A minibinder against a bacterial acyl-CoA thioester hydrolase

The target, a YbgC/YbaW family acyl-CoA thioester hydrolase from Blastococcus aggregatus: MTEEGPRAVTLAITSRRLSMGDVDQVIAFYGRYFSWMDDGFSELLRVLGHPVSGILQDGYGLPVVETGCRYLRAVGLDESLRIETAVVATRRTSLDIGHVMWADDDQVAVAQTTHVWVRRTPELSPEPVPQWIRAAVTIPEGYQPPPSR

The starting binder, of 65 residues: MRVREVTVTVQDGDREVRVRVRRVEYEDEDGPVTEVEISGREDKPVFKPSHMAEALRKAFPELFQ

This is the structural model for those sequences.
Amino acid sequence: MTEEGPRAVTLAITSRRLSMGDVDQVIAFYGRYFSWMDDGFSELLRVLGHPVSGILQDGYGLPVVETGCRYLRAVGLDESLRIETAVVATRRTSLDIGHVMWADDDQVAVAQTTHVWVRRTPELSPEPVPQWIRAAVTIPEGYQPPPSR
Amino acid sequence: MRVREVTVTVQDGDREVRVRVRRVEYEDEDGPVTEVEISGREDKPVFKPSHMAEALRKAFPELFQ
């Protein structure tokens, strides 16, 4: 939990202690990371003052069009991950969400997900990313996006 | 460096979403590194975290053995 006021928060921190459901063999770690990234993204939206439920209720959405993860170290049962999530870039109608993941002092993964800001009705239509997202751009320490581009 | 790429279909409700899964393996100064990229095949596909895990499992099932 950050100690700054709401206007100063541009980085979300979430934590996960791995349980039996998370470690279903090595590859389950890879697949599970995407759920943890999505949780971090949801928390980021909340701390920015725009929880995802409100965004959806207002008729907007943030569908994913691309994601990537660099897996640096395996993590096991009962380990805890600290996941730092931020808006790392914006374009006219899209944005990149970055994640840096730590187990203690080890950087275990780095990830990026590209979202499009859309109006959902009458049909999905990309629209300019709102200013509150653009203003939140922050590069977390240790962030180097996977080479997906 | 080894690059492998597979396109798979994942189910999203009543529709199928085609996604590209790209796996890159290489070694850097700190040891072996794996990168995975998952992206839509058309300009309009949208997907969720469960689609990402399903796509990875379908594209590279040997990673789950």

The site comprises a target strand from Val65 to Tyr71, a helical face bearing Tyr30, Phe34 and Asp38, and nearby loops. The binder's third strand pairs with the target strand through backbone hydrogen bonds, while its helix lies against the target's aromatic rings. Nothing here has been assayed: all structures and effects on binding are model predictions. Each mutant is built on the best design so far, called the working design.

The first mutant changes proline 45 to lysine and phenylalanine 47 to methionine. In this binder loop, Phe47 rests on target Val64 and Val65, which Pro45 only grazes. The mutant is predicted to perform far worse than the working design, and cannot be placed reliably. Losing both rings may loosen the loop.

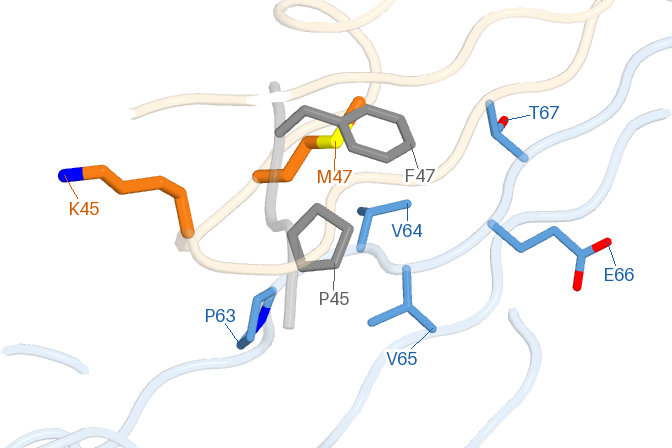
Proline 45 to lysine and phenylalanine 47 to methionine near target Val64 and Val65, with old side chains gray, new ones orange and target residues blue. Only one of the repeated predictions is pictured each time, with dashes for its possible hydrogen bonds; the text counts only contacts that most of the models share.

Next come glutamate 37 to aspartate, leucine 56 to phenylalanine and glutamine 65 to arginine. The old residues meet target Glu66, Tyr30 and, faintly, Gln25, respectively. The combination seems unfavorable to predicted binding. Binder Phe56 keeps the Tyr30 contact and Arg65 gains a backbone hydrogen bond to target Asp24, but Asp37 leaves the likely repulsion with Glu66 unresolved.

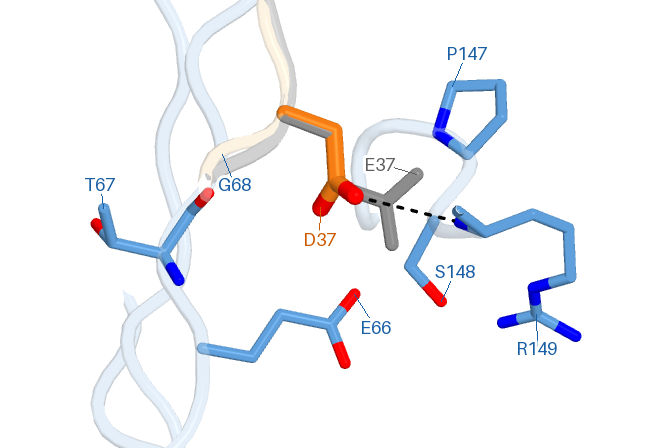
Glutamate 37 to aspartate near target Glu66 and Ser148.

Another mutant combines valine 46 to asparagine, phenylalanine 47 to lysine and leucine 63 to methionine. Binder Val46 and Phe47 cover target Pro63 to Val65; Leu63 has no steady partner. The mutant is expected to underperform the working design badly. No dependable pose emerges, perhaps because two polar side chains now face a nonpolar patch.

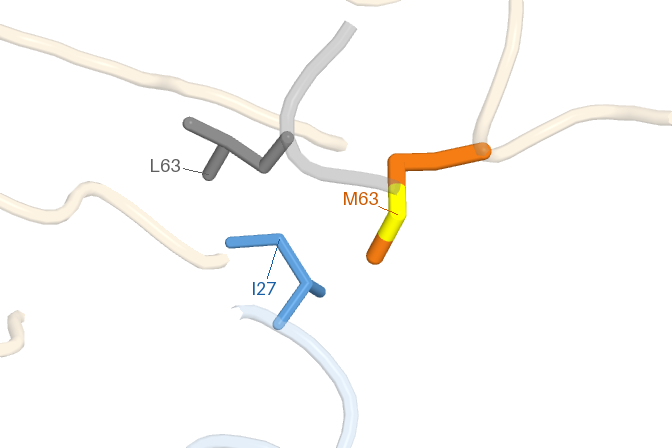
Leucine 63 to methionine, laid onto the earlier design's pose, near target Ile27.

Tyrosine 26 to aspartate is paired with serine 39 to phenylalanine. Binder Tyr26 brushes target Arg70, and Ser39 lies against target Glu66. Predicted performance falls far below the working design's, and the pose is uncertain. A bulky nonpolar ring may be a poor neighbor for that carboxylate.

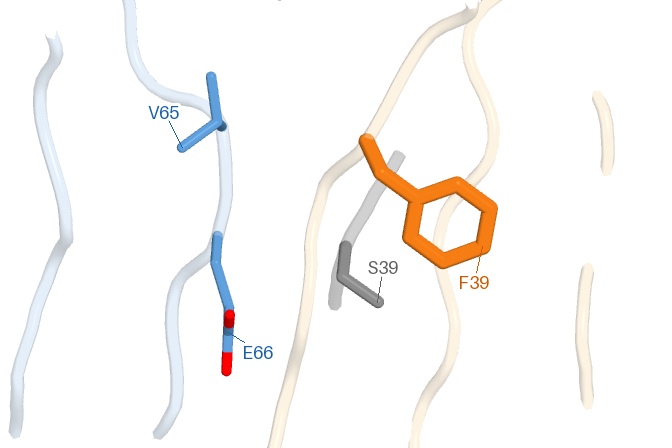
Serine 39 to phenylalanine, laid onto the earlier design's pose, near target Val65 and Glu66.

In the pairing strand, one mutant changes glutamate 35 to lysine and isoleucine 38 to tyrosine. Binder Glu35 forms a salt bridge with target Arg70, and Ile38 sits against target Phe34 and Thr67. The pair seems highly unfavorable to predicted binding, leaving no trustworthy pose. Lysine would face a like charge, and tyrosine may crowd the interface.

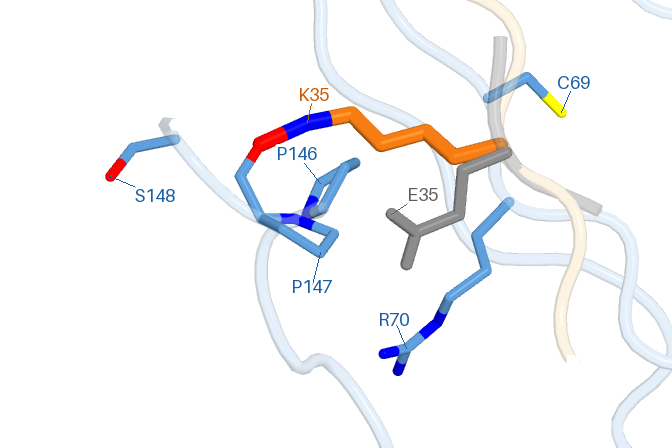
Glutamate 35 to lysine near target Arg70 and Pro147.

The next changes are glutamate 37 to phenylalanine, beside target Glu66, and leucine 63 to phenylalanine, where steady contact is lacking. In the model this mutant roughly matches the working design, which is retained. Binder Phe37 reaches target Gly68, Pro146 and Pro147, and Phe63 finds target Tyr30. Binder Ala53 leaves target Gly31, however, so gains and losses may cancel.

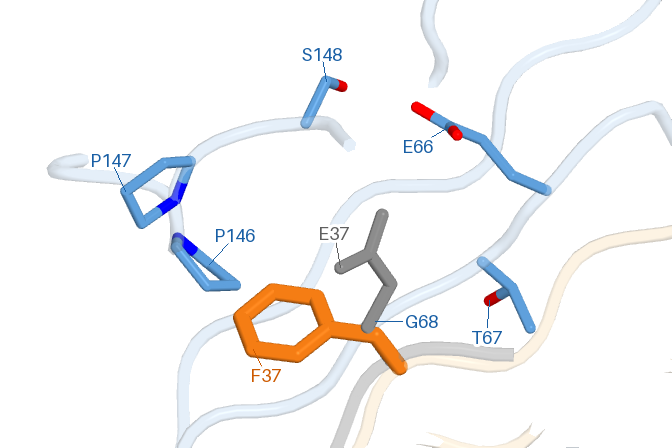
Glutamate 37 to phenylalanine near target Gly68, Pro146 and Pro147.

Valine 33 to leucine comes with leucine 63 to tryptophan. Binder Val33 touches target Arg70 and Leu72, while Leu63 has no regular contact. The mutant is predicted to perform worse than the working design. Leu33 keeps only Leu72; Trp63 reaches target Tyr30, but binder Leu56 trades that ring for Phe34. The added bulk may displace existing packing.

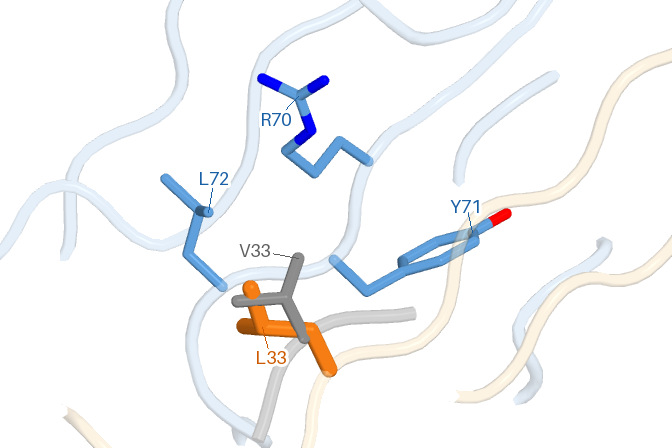
Valine 33 to leucine near target Arg70 and Leu72.

Aspartate 30 to glycine and methionine 52 to leucine follow. Binder Asp30 has no steady partner, whereas Met52 nestles among target Phe34, Val64 and Thr67. These changes seem very unfavorable to predicted binding, and the binder's position becomes uncertain. Branched leucine may not fit where flexible methionine does, though the glycine could also contribute.

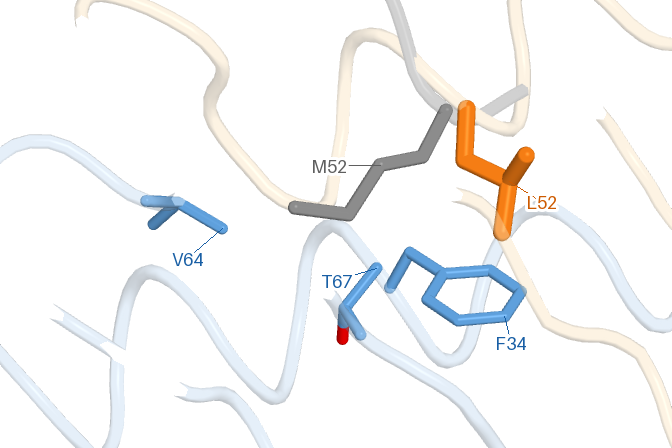
Methionine 52 to leucine among target Phe34, Val64 and Thr67.

Glutamate 35 to methionine is combined with leucine 56 to phenylalanine, altering the partners of target Arg70 and Tyr30. The mutant is expected to underperform the working design. Both new side chains still touch those partners, but methionine cannot form the salt bridge, a plausible cost.

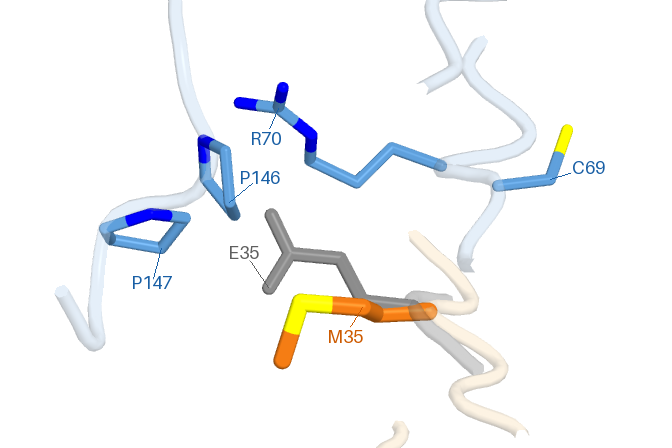
Glutamate 35 to methionine near target Arg70 and Pro147.

Another mutant changes glutamate 25 to aspartate and serine 39 to arginine. Binder Glu25 has no steady contact, and Ser39 adjoins target Glu66. The mutant is predicted to perform better and becomes the working design, carrying both changes forward. Asp25 still has no partner, while Arg39 lies against Glu66. Complementary charge is a likely reason, although no salt bridge is evident in this pose.

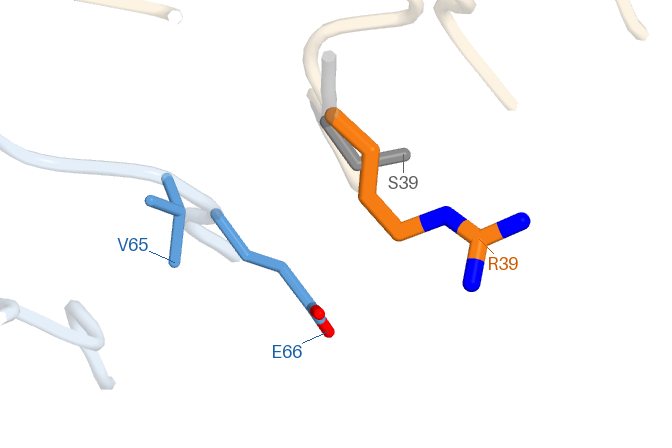
Serine 39 to arginine near target Val65 and Glu66.

Next are glutamate 35 to arginine, phenylalanine 47 to methionine and leucine 56 to isoleucine. Binder Glu35 now hydrogen-bonds to target Ser148 besides pairing with Arg70; Phe47 covers target Val64 and Val65, and Leu56 meets Tyr30. The set seems unfavorable to predicted binding. Met47 keeps both valine contacts and Ile56 shifts to target Phe34. Arg35 forfeits the salt bridge and hydrogen bonds, probably the larger cost.

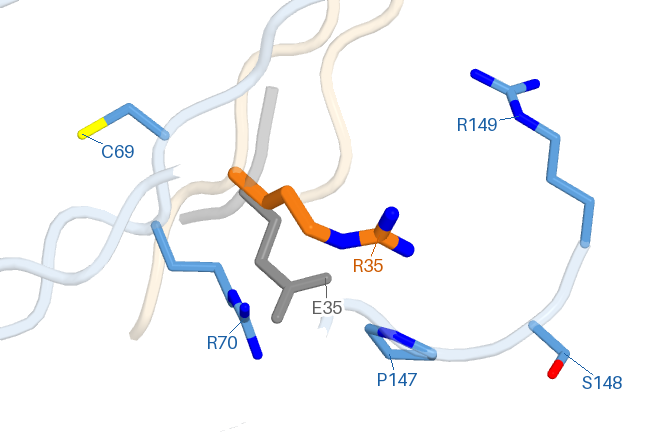
Glutamate 35 to arginine near target Arg70 and Ser148.

Tyrosine 26 to glutamate joins arginine 39 to tyrosine and leucine 63 to methionine. In the working design, Tyr26 meets target Ser148 and Arg149, Arg39 meets Glu66, and Leu63 has settled on Tyr30. The mutant is expected to fall far short of that design, and has no reliable pose. Again an aromatic at binder position 39 accompanies an acid at 26, so their effects cannot be separated.

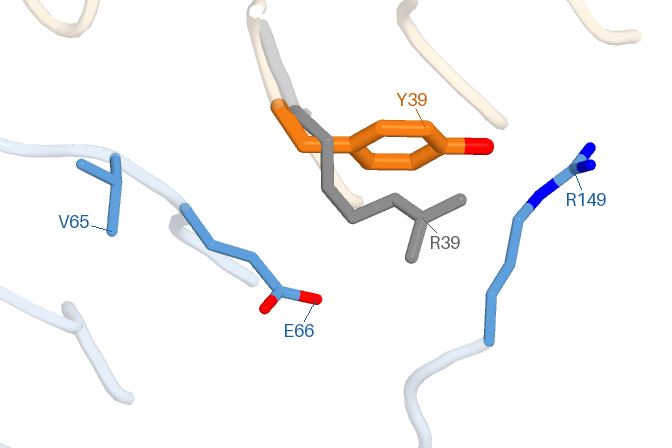
Arginine 39 to tyrosine near target Glu66 and Arg149.

Glutamate 35 to glutamine and arginine 39 to methionine neutralize the binder residues facing target Arg70 and Glu66. Predicted performance is worse than the working design's. Gln35 still touches Arg70 without a salt bridge, and Met39 touches target Glu66 and Arg149. Contact alone apparently does not replace complementary charge.

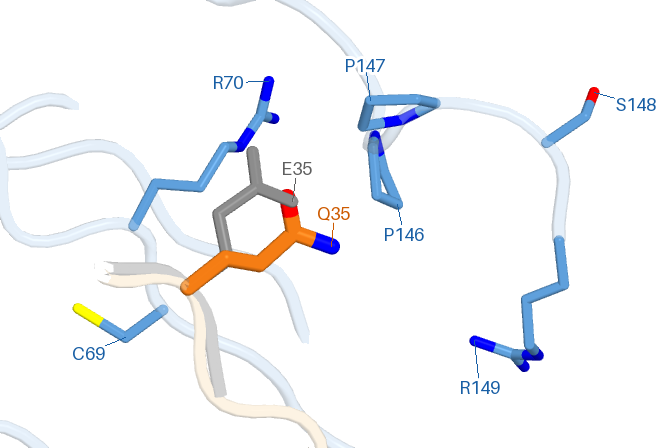
Glutamate 35 to glutamine near target Arg70, Pro147 and Ser148.

The next mutant changes arginine 18 to glutamate, glutamate 37 to leucine and phenylalanine 47 to aspartate. Binder Arg18 has no steady partner, Glu37 sits near the like charge of target Glu66, and Phe47 covers target Val64 and Val65. The combination seems favorable to predicted binding, and all three changes enter the working design. Glu18 makes no steady contact. Leu37 rests against Glu66, presumably relieving repulsion, while Asp47 touches target Pro63 and hydrogen-bonds to the Val64 backbone. The ring at 47 is therefore dispensable in this setting.

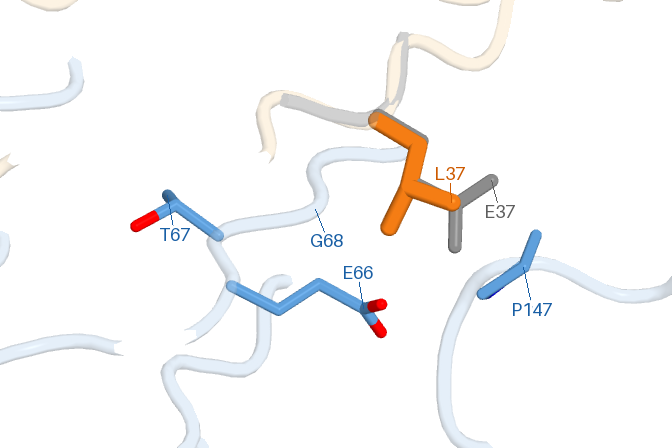
Glutamate 37 to leucine near target Glu66 and Thr67.

Leucine 37 to serine is tried with aspartate 47 to glutamate and phenylalanine 64 to leucine. Binder Leu37 touches target Glu66, Asp47 bonds to the target backbone, and Phe64 lies on target Phe29 and Gly31. The mutant is expected to underperform the working design by a wide margin. Ser37 and Glu47 only skim the target, and Leu64 keeps just Phe29. Serine may be too small for close contact, and glutamate too long to keep the hydrogen bond.

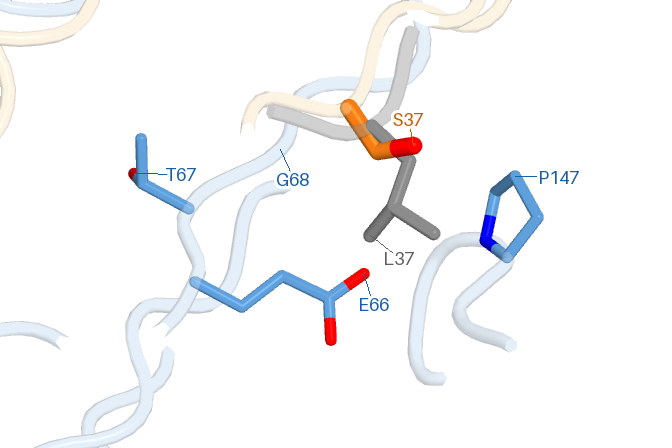
Leucine 37 to serine near target Glu66, Thr67 and Gly68.

In the binder's helix, proline 49 to alanine accompanies histidine 51 to valine. Pro49 touches target Phe34, Ser35 and Asp38; His51 has no steady partner. The mutant is predicted to perform better than the working design, and both changes are kept. Val51 makes no steady contact. Ala49 meets target Phe34 and Thr67 and forms a backbone hydrogen bond to Asp38, while binder Ser50 gains Phe34 and Leu56 leaves Tyr30. Alanine has the backbone NH that proline lacks, which plausibly lets the carboxylate cap the start of the helix.

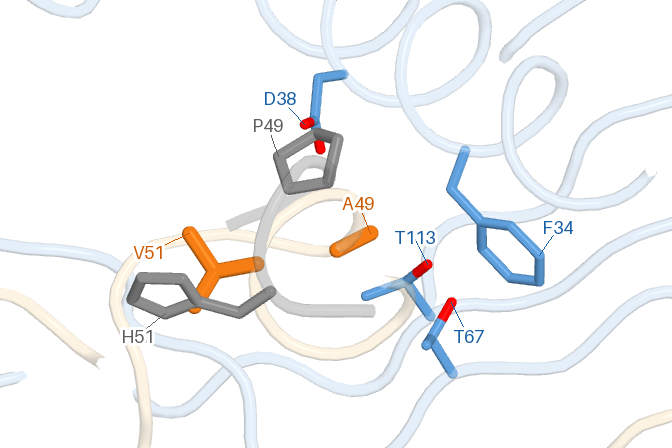
Proline 49 to alanine and histidine 51 to valine, with the old binder laid onto the new pose, near target Phe34, Asp38 and Thr67.

This last mutant is the best overall, predicted to bind far better than the start, with a confidently modelled interface. It carries Glu18, Asp25, Leu37, Arg39, Asp47, Ala49 and Val51.

Its sequence: MRVREVTVTVQDGDREVEVRVRRVDYEDEDGPVTEVLIRGREDKPVDKASVMAEALRKAFPELFQ

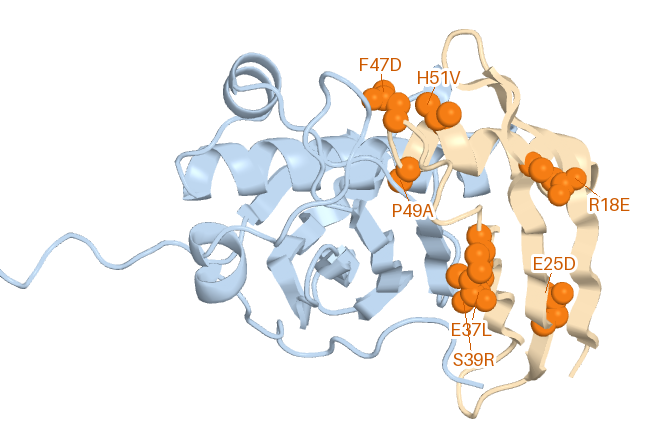
The whole final complex, with the target pale blue, the binder pale orange and side chains that differ from the start as orange spheres.

Because changes always came in groups, individual preferences remain inferences. The predictions favor a binder strand that pairs with the target backbone through positions 34, 36 and 38, continued by Gly40. Along it they favor glutamate at 35 for target Arg70, a sizeable nonpolar residue such as leucine at 37, and arginine at 39, which in the final model forms a salt bridge with target Glu66. In the binder's loop and helix, they favor short, polar aspartate at 47, free backbone NH groups at 49 and 50 facing target Asp38, and flexible methionine at 52. Binder Ala53 and Leu56 supply nonpolar contact with target Phe34, and Leu63 with Tyr30. The predictions argue against losing the negative charge at binder position 35, placing an acid or serine at 37, and putting aromatic rings at 38 or 39.